The target was the Obg domain of human GTP-binding protein 10. Its site combined loops rich in glycine and leucine with neighboring strands bearing positive charges.

Target sequence: GNFIDKLRLFTRGGSGGMGYPRLGGEGGKGGDVWVVAQNRMTLKQLKDRYPRKRFVAGVGANSKISALKGSKGKDCEIPVPVGISVTDENGKIIGELNKENDRILVAQGGLGGKLLTNFLPLKGQKRIIHLDLKLI

The starting design, a 69-residue, three-helix minibinder: SDEKLDPGEKERLKQKFMAMMDNGDQEGFLKAVREARARGNKTLLKVQQDVMQQQMAQDEQELQQEEQQ

Folding the sequences together gives this model.
């Protein structure tokens, strides 16, 4: 039938923003990508709503004179069914979502630029994940 | 504290640091940066800076390639 018990997603945390060397401004952290368990959600609905299966969190804002502390990038929350096991592309278990509103970080956003990093930001983590329904 | 590294050693360290960030170990990378700064190891700091610049360039290139496919 049309039942889907597995789904592969591309996720990428947002990159951090640039720092501002002259005034010591710090760039914002990139947003994180989360999977969040929701009742009544199915993998079929997820695939139908997001056919590209691509989830990218927001980029952290650059530091600038008008806002020396760059704002954090927006997180991306992926709605998934309860009873999901999440693994990376190598088969390593990232986590399980057994109750409504359980959440798992699947791709970390990059840190913003600051003095420690010579005001360069870090890129967001790229991760391909597999969602598997834990039936029975 | 400024120890010269041959090009092979520099490349190996770059790949090690890049793998740390790809695996989400930003705290480990930053700890290594703090230790290099505390020791005054300018050669290692330059490698770490090159890694950060290379990561940003790779990220932009990968996004462009995915958009074209």
């Amino acid at each position: 039938g049309n039942f889907i018990d597995k789904l592969r997603l591309f996720t990428r945390g947002g990159s951090g923003g640039m720092g501002y060397p002259r005034l010591g401004g710090e760039g914002g952290k990139g947003g994180d990508v989360w999977v969040v368990a929701q009742n009544r959600m199915t993998l079929k609905q997820l695939k139908d709503r997001y056919p590209r299966k691509r989830f990218v969190a927001g980029v952290g804002a650059n530091s600038k004179i008008s806002a020396l502390k760059g704002s954090k990038g927006k997180d991306c929350e992926i709605p998934v069914p309860v009873g999901i096991s999440v693994t990376d592309e190598n088969g390593k278990i990232i986590g399980e979502l057994n109750k409504e509103n359980d959440r798992i970080l699947v791709a970390q956003g990059g840190l913003g630029g600051k003095l420690l990093t010579n005001f360069l930001p870090l890129k967001g983590q790229k991760r391909i994940i597999h969602l598997d329904l834990k039936l029975i | 504290s400024d120890e010269k590294l041959d090009p092979g050693e520099k490349e190996r360290l770059k790949q090690k640091f890049m793998a740390m960030m790809d695996n989400g170990d930003q705290e480990g990378f930053l700890k290594a940066v703090r230790e290099a700064r505390a020791r005054g190891n300018k050669t290692l700091l330059k490698v770490q800076q090159d890694v950060m610049q290379q990561q940003m360039a790779q990220d932009e290139q990968e996004l462009q390639q995915e958009e074209q496919q």

The binder's second helix lay against target L111, L116 and L122, while its third ran from target L120 toward R12 and R54. Nothing here was measured; every structure and outcome was computed.

## Candidate 1

We began with D22I, Q26W and L63D. Binder D22's backbone hydrogen-bonded to target Q125, Q26 bonded to target Q108, G109 and L111, and L63 touched target R12. Modeling suggested that the binder lost affinity. Its placement became uncertain, so contacts could not explain why, and the start remained our working design.

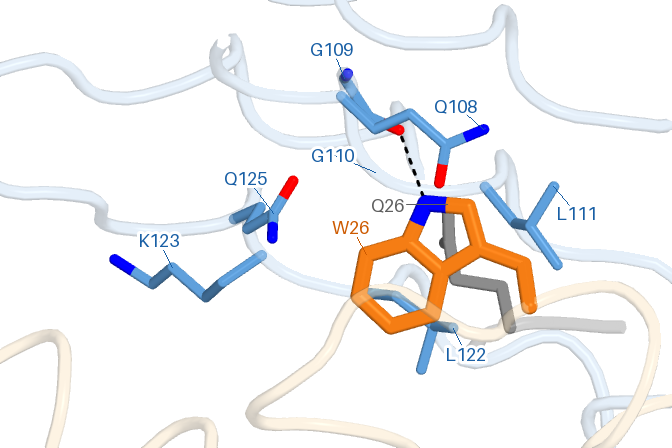
Q26W, with the old side chain gray, the new one orange, and target residues including Q108, L111 and L122 blue. Only one of the repeated predictions is pictured each time, with dashes for its possible hydrogen bonds; the discussion ignores those that don't recur across predictions.

## Candidate 2

Next came Q26K, E62Y and E66D. Binder Q26 sat against the target's G109 loop, and both glutamates formed salt bridges with target R12. Computed against the working design, the outcome was strongly negative for binding. No reliable arrangement emerged, though disturbed charge pairing may have contributed.

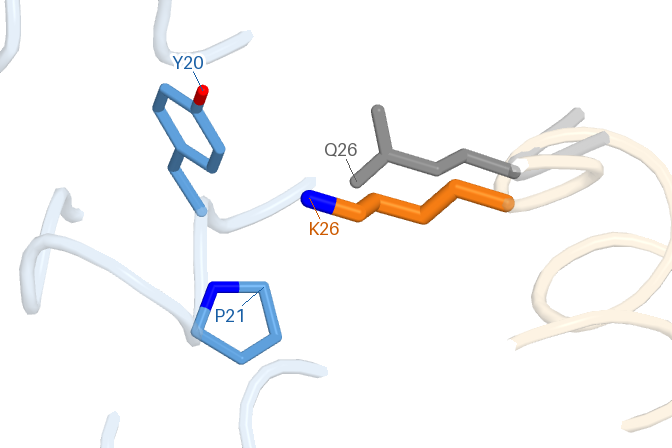
Q26K, with old and new binders superimposed, beside target Y20 and P21.

## Candidate 3

This candidate combined D22S, N23Y and M52Y. Binder D22 bonded to target Q125, N23 grazed it, and M52 rested on target T117, L120 and L122. The predicted interaction suffered badly. The binder's position was unclear; perhaps a rigid ring fitted poorly where flexible methionine had been.

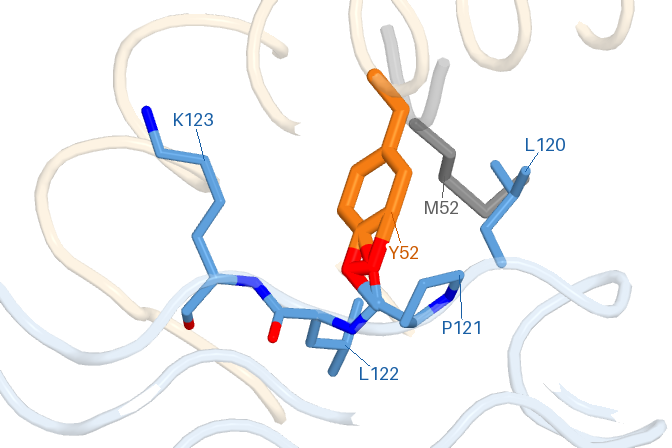
M52Y, with the binders superimposed, beside target L120 through K123.

## Candidate 4

Here the substitutions were N23A, Q49M and M52A. Binder N23 skimmed target Q125, while Q49 and M52 shared target L120. The predicted effect on binding was an improvement, and all three were carried forward. M49 covered target T117, N118 and L120, while both alanines made only glancing contact. Methionine at 49 may have taken over packing given up at 52.

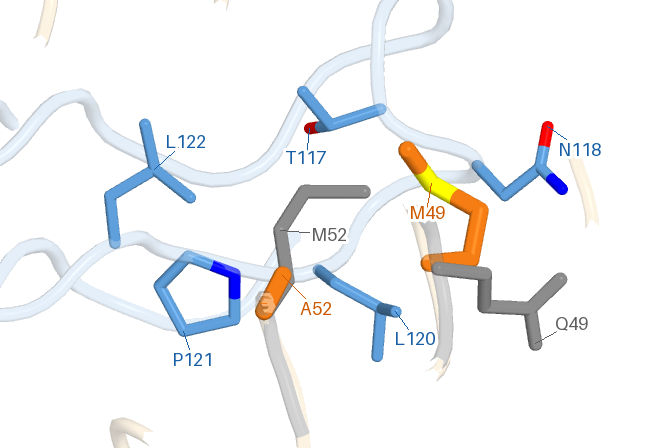
Q49M and M52A beside target T117, N118, L120 and L122.

## Candidate 5

L30Y, R34L and D59V followed. Binder L30 touched target L111 and L122, R34 leaned on target L116, and D59 paired with target R12. With these applied, predicted binding went down sharply. There was no dependable pose, although tyrosine might have crowded the target's leucines.

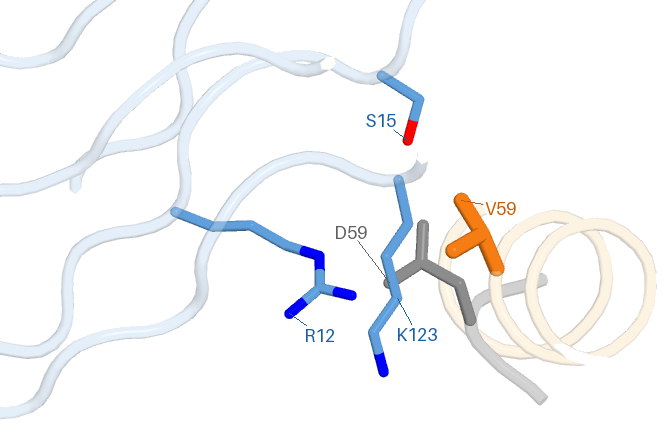
D59V beside target R12, S15 and K123.

## Candidate 6

Then came A23S, V33L and E66L. Binder A23 brushed target Q125, V33 touched target L116, and E66 formed a salt bridge with target R54. The computed call was far worse. The geometry was unresolved, but leucine could not have kept that bridge, which may explain part of the loss.

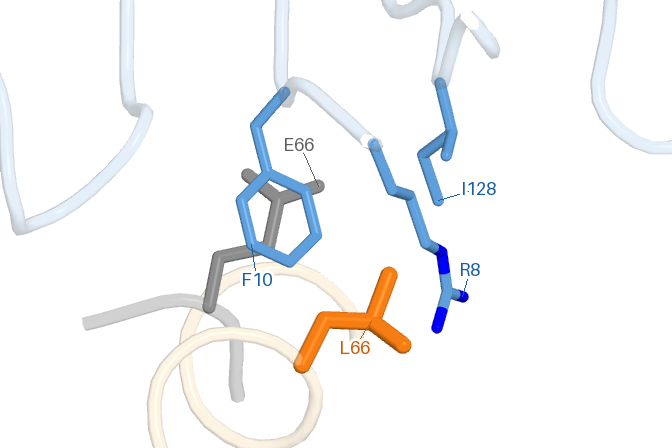
E66L, with the binders superimposed, beside target R8, F10 and I128.

## Candidate 7

This set was Q26L, M49N and L63E. Binder Q26 bonded to target L111's backbone, M49 covered target T117, N118 and L120, and L63 met target R12. Modeling suggested a large loss of affinity. Without a trustworthy placement, we could only suspect the missing hydrogen bond or reduced packing.

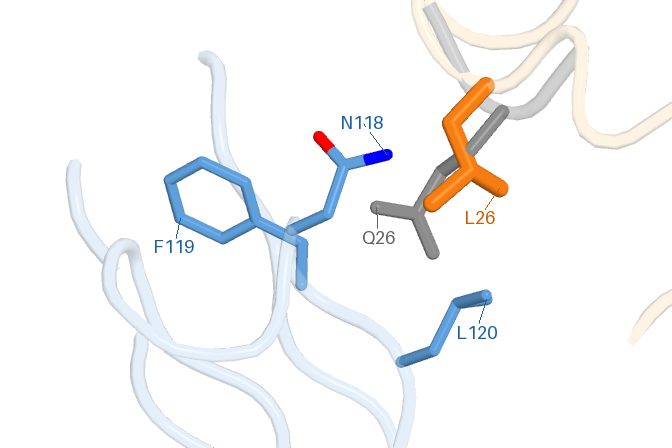
Q26L, with the binders superimposed, beside target N118, F119 and L120.

## Candidate 8

Next were M21I, M49Q and A52I. Binder M21 touched target L122, M49 lay across target T117, N118 and L120, and A52 scarcely reached target P121 and L122. The computed outcome was positive for binding, and this became the working design. I52 packed against target T117, L120 and L122, Q49 kept target N118, and I21 met target K123. Refilling position 52 with a hydrophobic side chain plausibly helped, though its effect was not isolated.

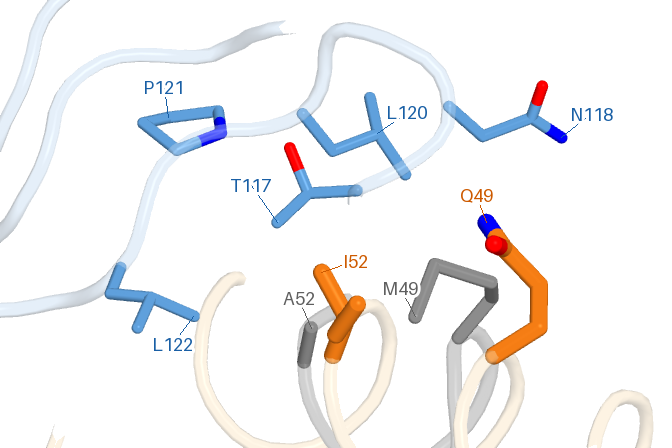
M49Q and A52I beside target T117, N118, L120 and L122.

## Candidate 9

D6S, V33S and R34K came together. Binder D6 had no lasting target contact, while V33 and R34 both pressed on target L116. The modeled interaction suffered. S33 hydrogen-bonded to that leucine's backbone, but K34 hardly reached it, suggesting that a polar bond did not repay the lost packing.

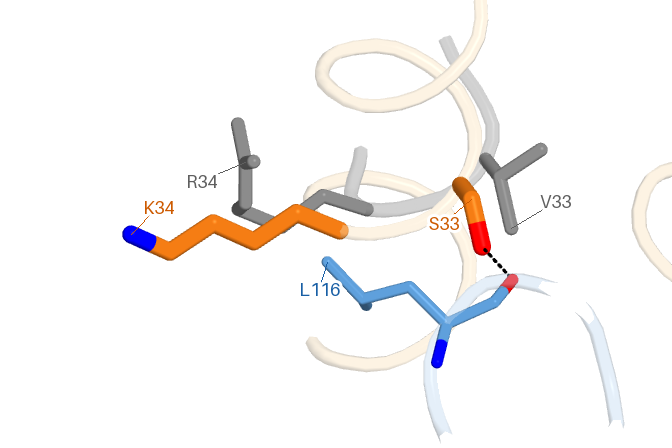
V33S and R34K beside target L116.

## Candidate 10

This candidate carried G24N, L30W and V33W. Binder G24 grazed target Q108 and Q125, L30 touched target L111 and L116, and V33 shared the latter. The predicted effect on binding was a large reduction. No convincing pose was found; two tryptophans may have been too bulky here.

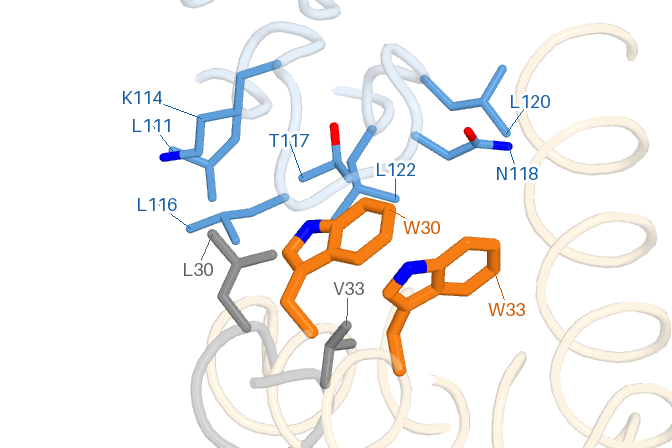
L30W and V33W among target residues including L111, L116 and L122.

## Candidate 11

Now we had Q26Y, L30A and K46R. Binder Q26 bonded to the target backbone at G109 and L111, L30 touched target L111 and L116, and K46 had no steady partner. With these applied, predicted binding stayed about flat, and the working design stood. Y26 lay against target G109, G110 and L122 and bonded to the target backbone at K123 and Q125. That may have offset the packing A30 gave up, while R46 stayed uninvolved.

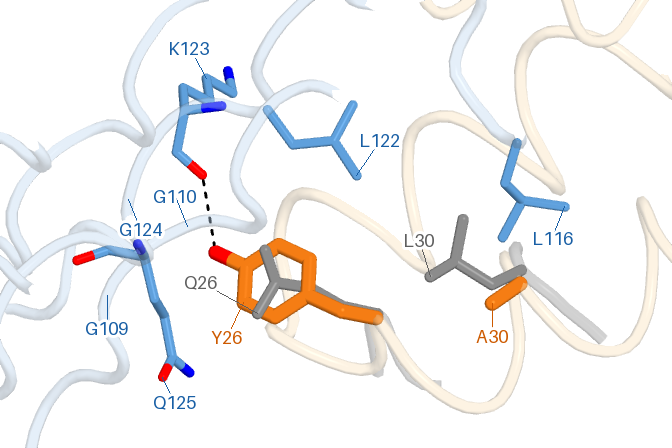
Q26Y and L30A beside target G109, L116, L122 and Q125.

## Candidate 12

D59H, L63Y and E66W changed three binder residues that touched target R12, both acids through salt bridges; E66 also paired with target R54. The computed call was worse. H59 bonded to target S15, Y63 touched target V59, and W66 met target R54 and V56. The rings apparently did not make up for the lost charge pairs.

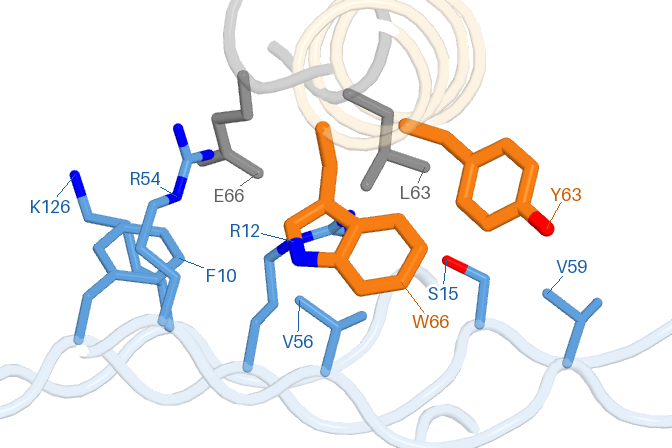
E66W and L63Y beside target R12, R54, V56 and V59.

## Candidate 13

Then came D6S, Q26A and I52A. Binder D6 lay outside the interface, Q26 bonded to the target's G109 loop, and I52 covered target T117, L120 and L122. Modeling suggested that the binder lost much affinity. Its placement was uncertain, but trimming two interface side chains probably removed too much contact.

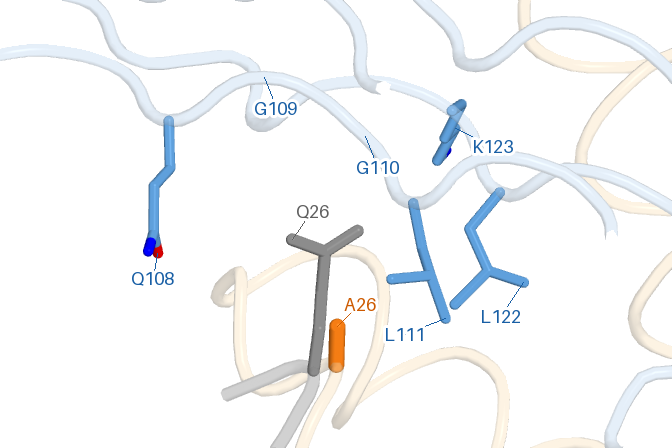
Q26A beside target G109, G110, L111 and L122.

## Candidate 14

Here I52A came with K16E and Q53L. Binder I52 covered target T117, L120 and L122, Q53 brushed target L120, and K16 had no steady partner. The computed outcome was strongly negative for binding. A52 and L53 touched only target L120, E16 stayed clear, and binder E66 traded its bridges to target R12 and R54 for K126. Alanine at 52 had accompanied a gain in candidate 4, so perhaps it needed methionine at 49 to compensate.

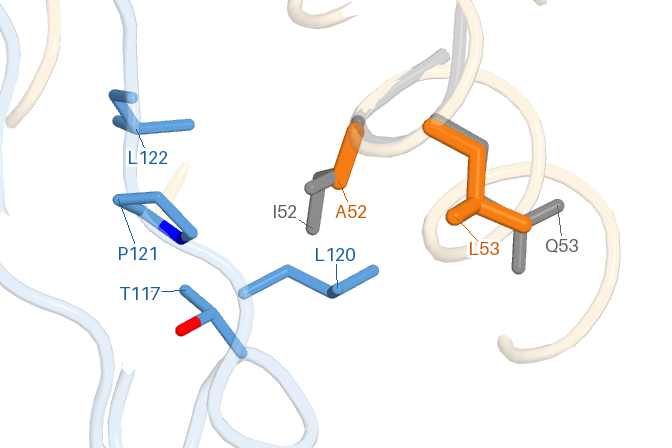
I52A and Q53L beside target T117, L120, P121 and L122.

## Candidate 15

I21V, A23L and E62W followed. Binder I21 touched target K123, A23's backbone bonded to target Q125, and E62 paired with target R12. The predicted interaction suffered. V21 and L23 kept those contacts, and W62 lay against target F10, R12 and V56. That arginine lost its bridges to binder positions 62 and 66, a likely cost.

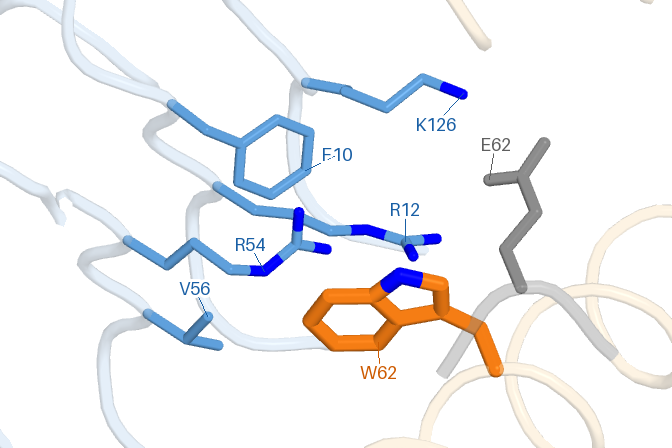
E62W beside target F10, R12, R54 and V56.

## Candidate 16

This set was Q26N, Q53V and D59L. Binder Q26 bonded to target G109 and L111, Q53 grazed target L120, and D59 engaged target R12, S15 and K123. The predicted effect on binding was an improvement, and all three entered the working design. N26 kept the bond to target G109's backbone, V53 still grazed target L120, and L59 kept only target K123. Binder I21 gained target L122 and E62 bridged to target K123, which may have outweighed the lost polar contacts.

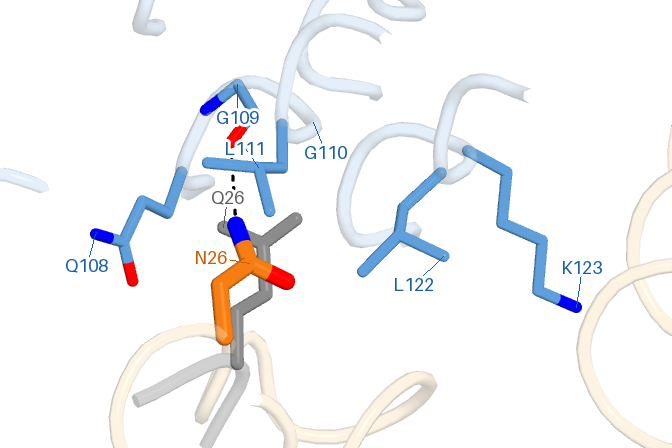
Q26N beside target G109, L111, L122 and K123.

## Candidate 17

N26Q and L59D restored earlier residues, alongside Q49K. Binder N26 had bonded to target G109, Q49 had touched target N118, and L59 had met target K123. With these applied, predicted binding went down slightly. Q26 and D59 recovered their previous contacts and K49 kept target N118, but the recent gains at binder I21 and E62 vanished, and L30 left target L116. Those losses may have tipped the balance.

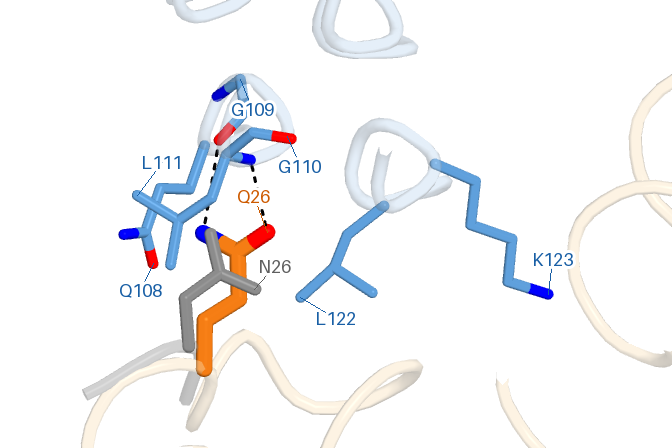
N26Q beside target G109, G110, L111 and L122.

## What the predictions favored

Candidate 16 was the best overall, with a confidently modeled interface and predicted binding far better than the start's. It carried M21I, N23A, Q26N, M52I, Q53V and D59L.

Its sequence: SDEKLDPGEKERLKQKFMAMIDAGDNEGFLKAVREARARGNKTLLKVQQDVIVQQMAQLEQELQQEEQQ

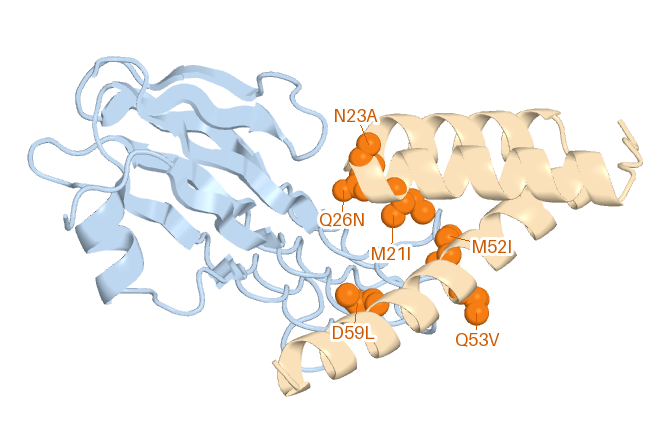
The whole final complex, with the target pale blue, the binder pale orange, and side chains differing from the start as orange spheres.

Because substitutions came in groups, the lessons for single positions remained inferences. The predictions favored medium-sized hydrophobic side chains against the target's loop leucines: binder L30 and V33 around target L111 and L116, I52 on target L120 and L122, and I21 alongside. At binder position 26, they favored a side chain able to hydrogen-bond to the target backbone, whether asparagine, glutamine or, in one combination, tyrosine. They also favored glutamates at binder 62 and 66 facing target R12, R54 and K123, whereas position 59 did not need a charge.

The combinations to avoid, by these predictions, put aromatic bulk at binder 30, replaced valine at 33, removed either glutamate, or left alanine at 52 without methionine at 49.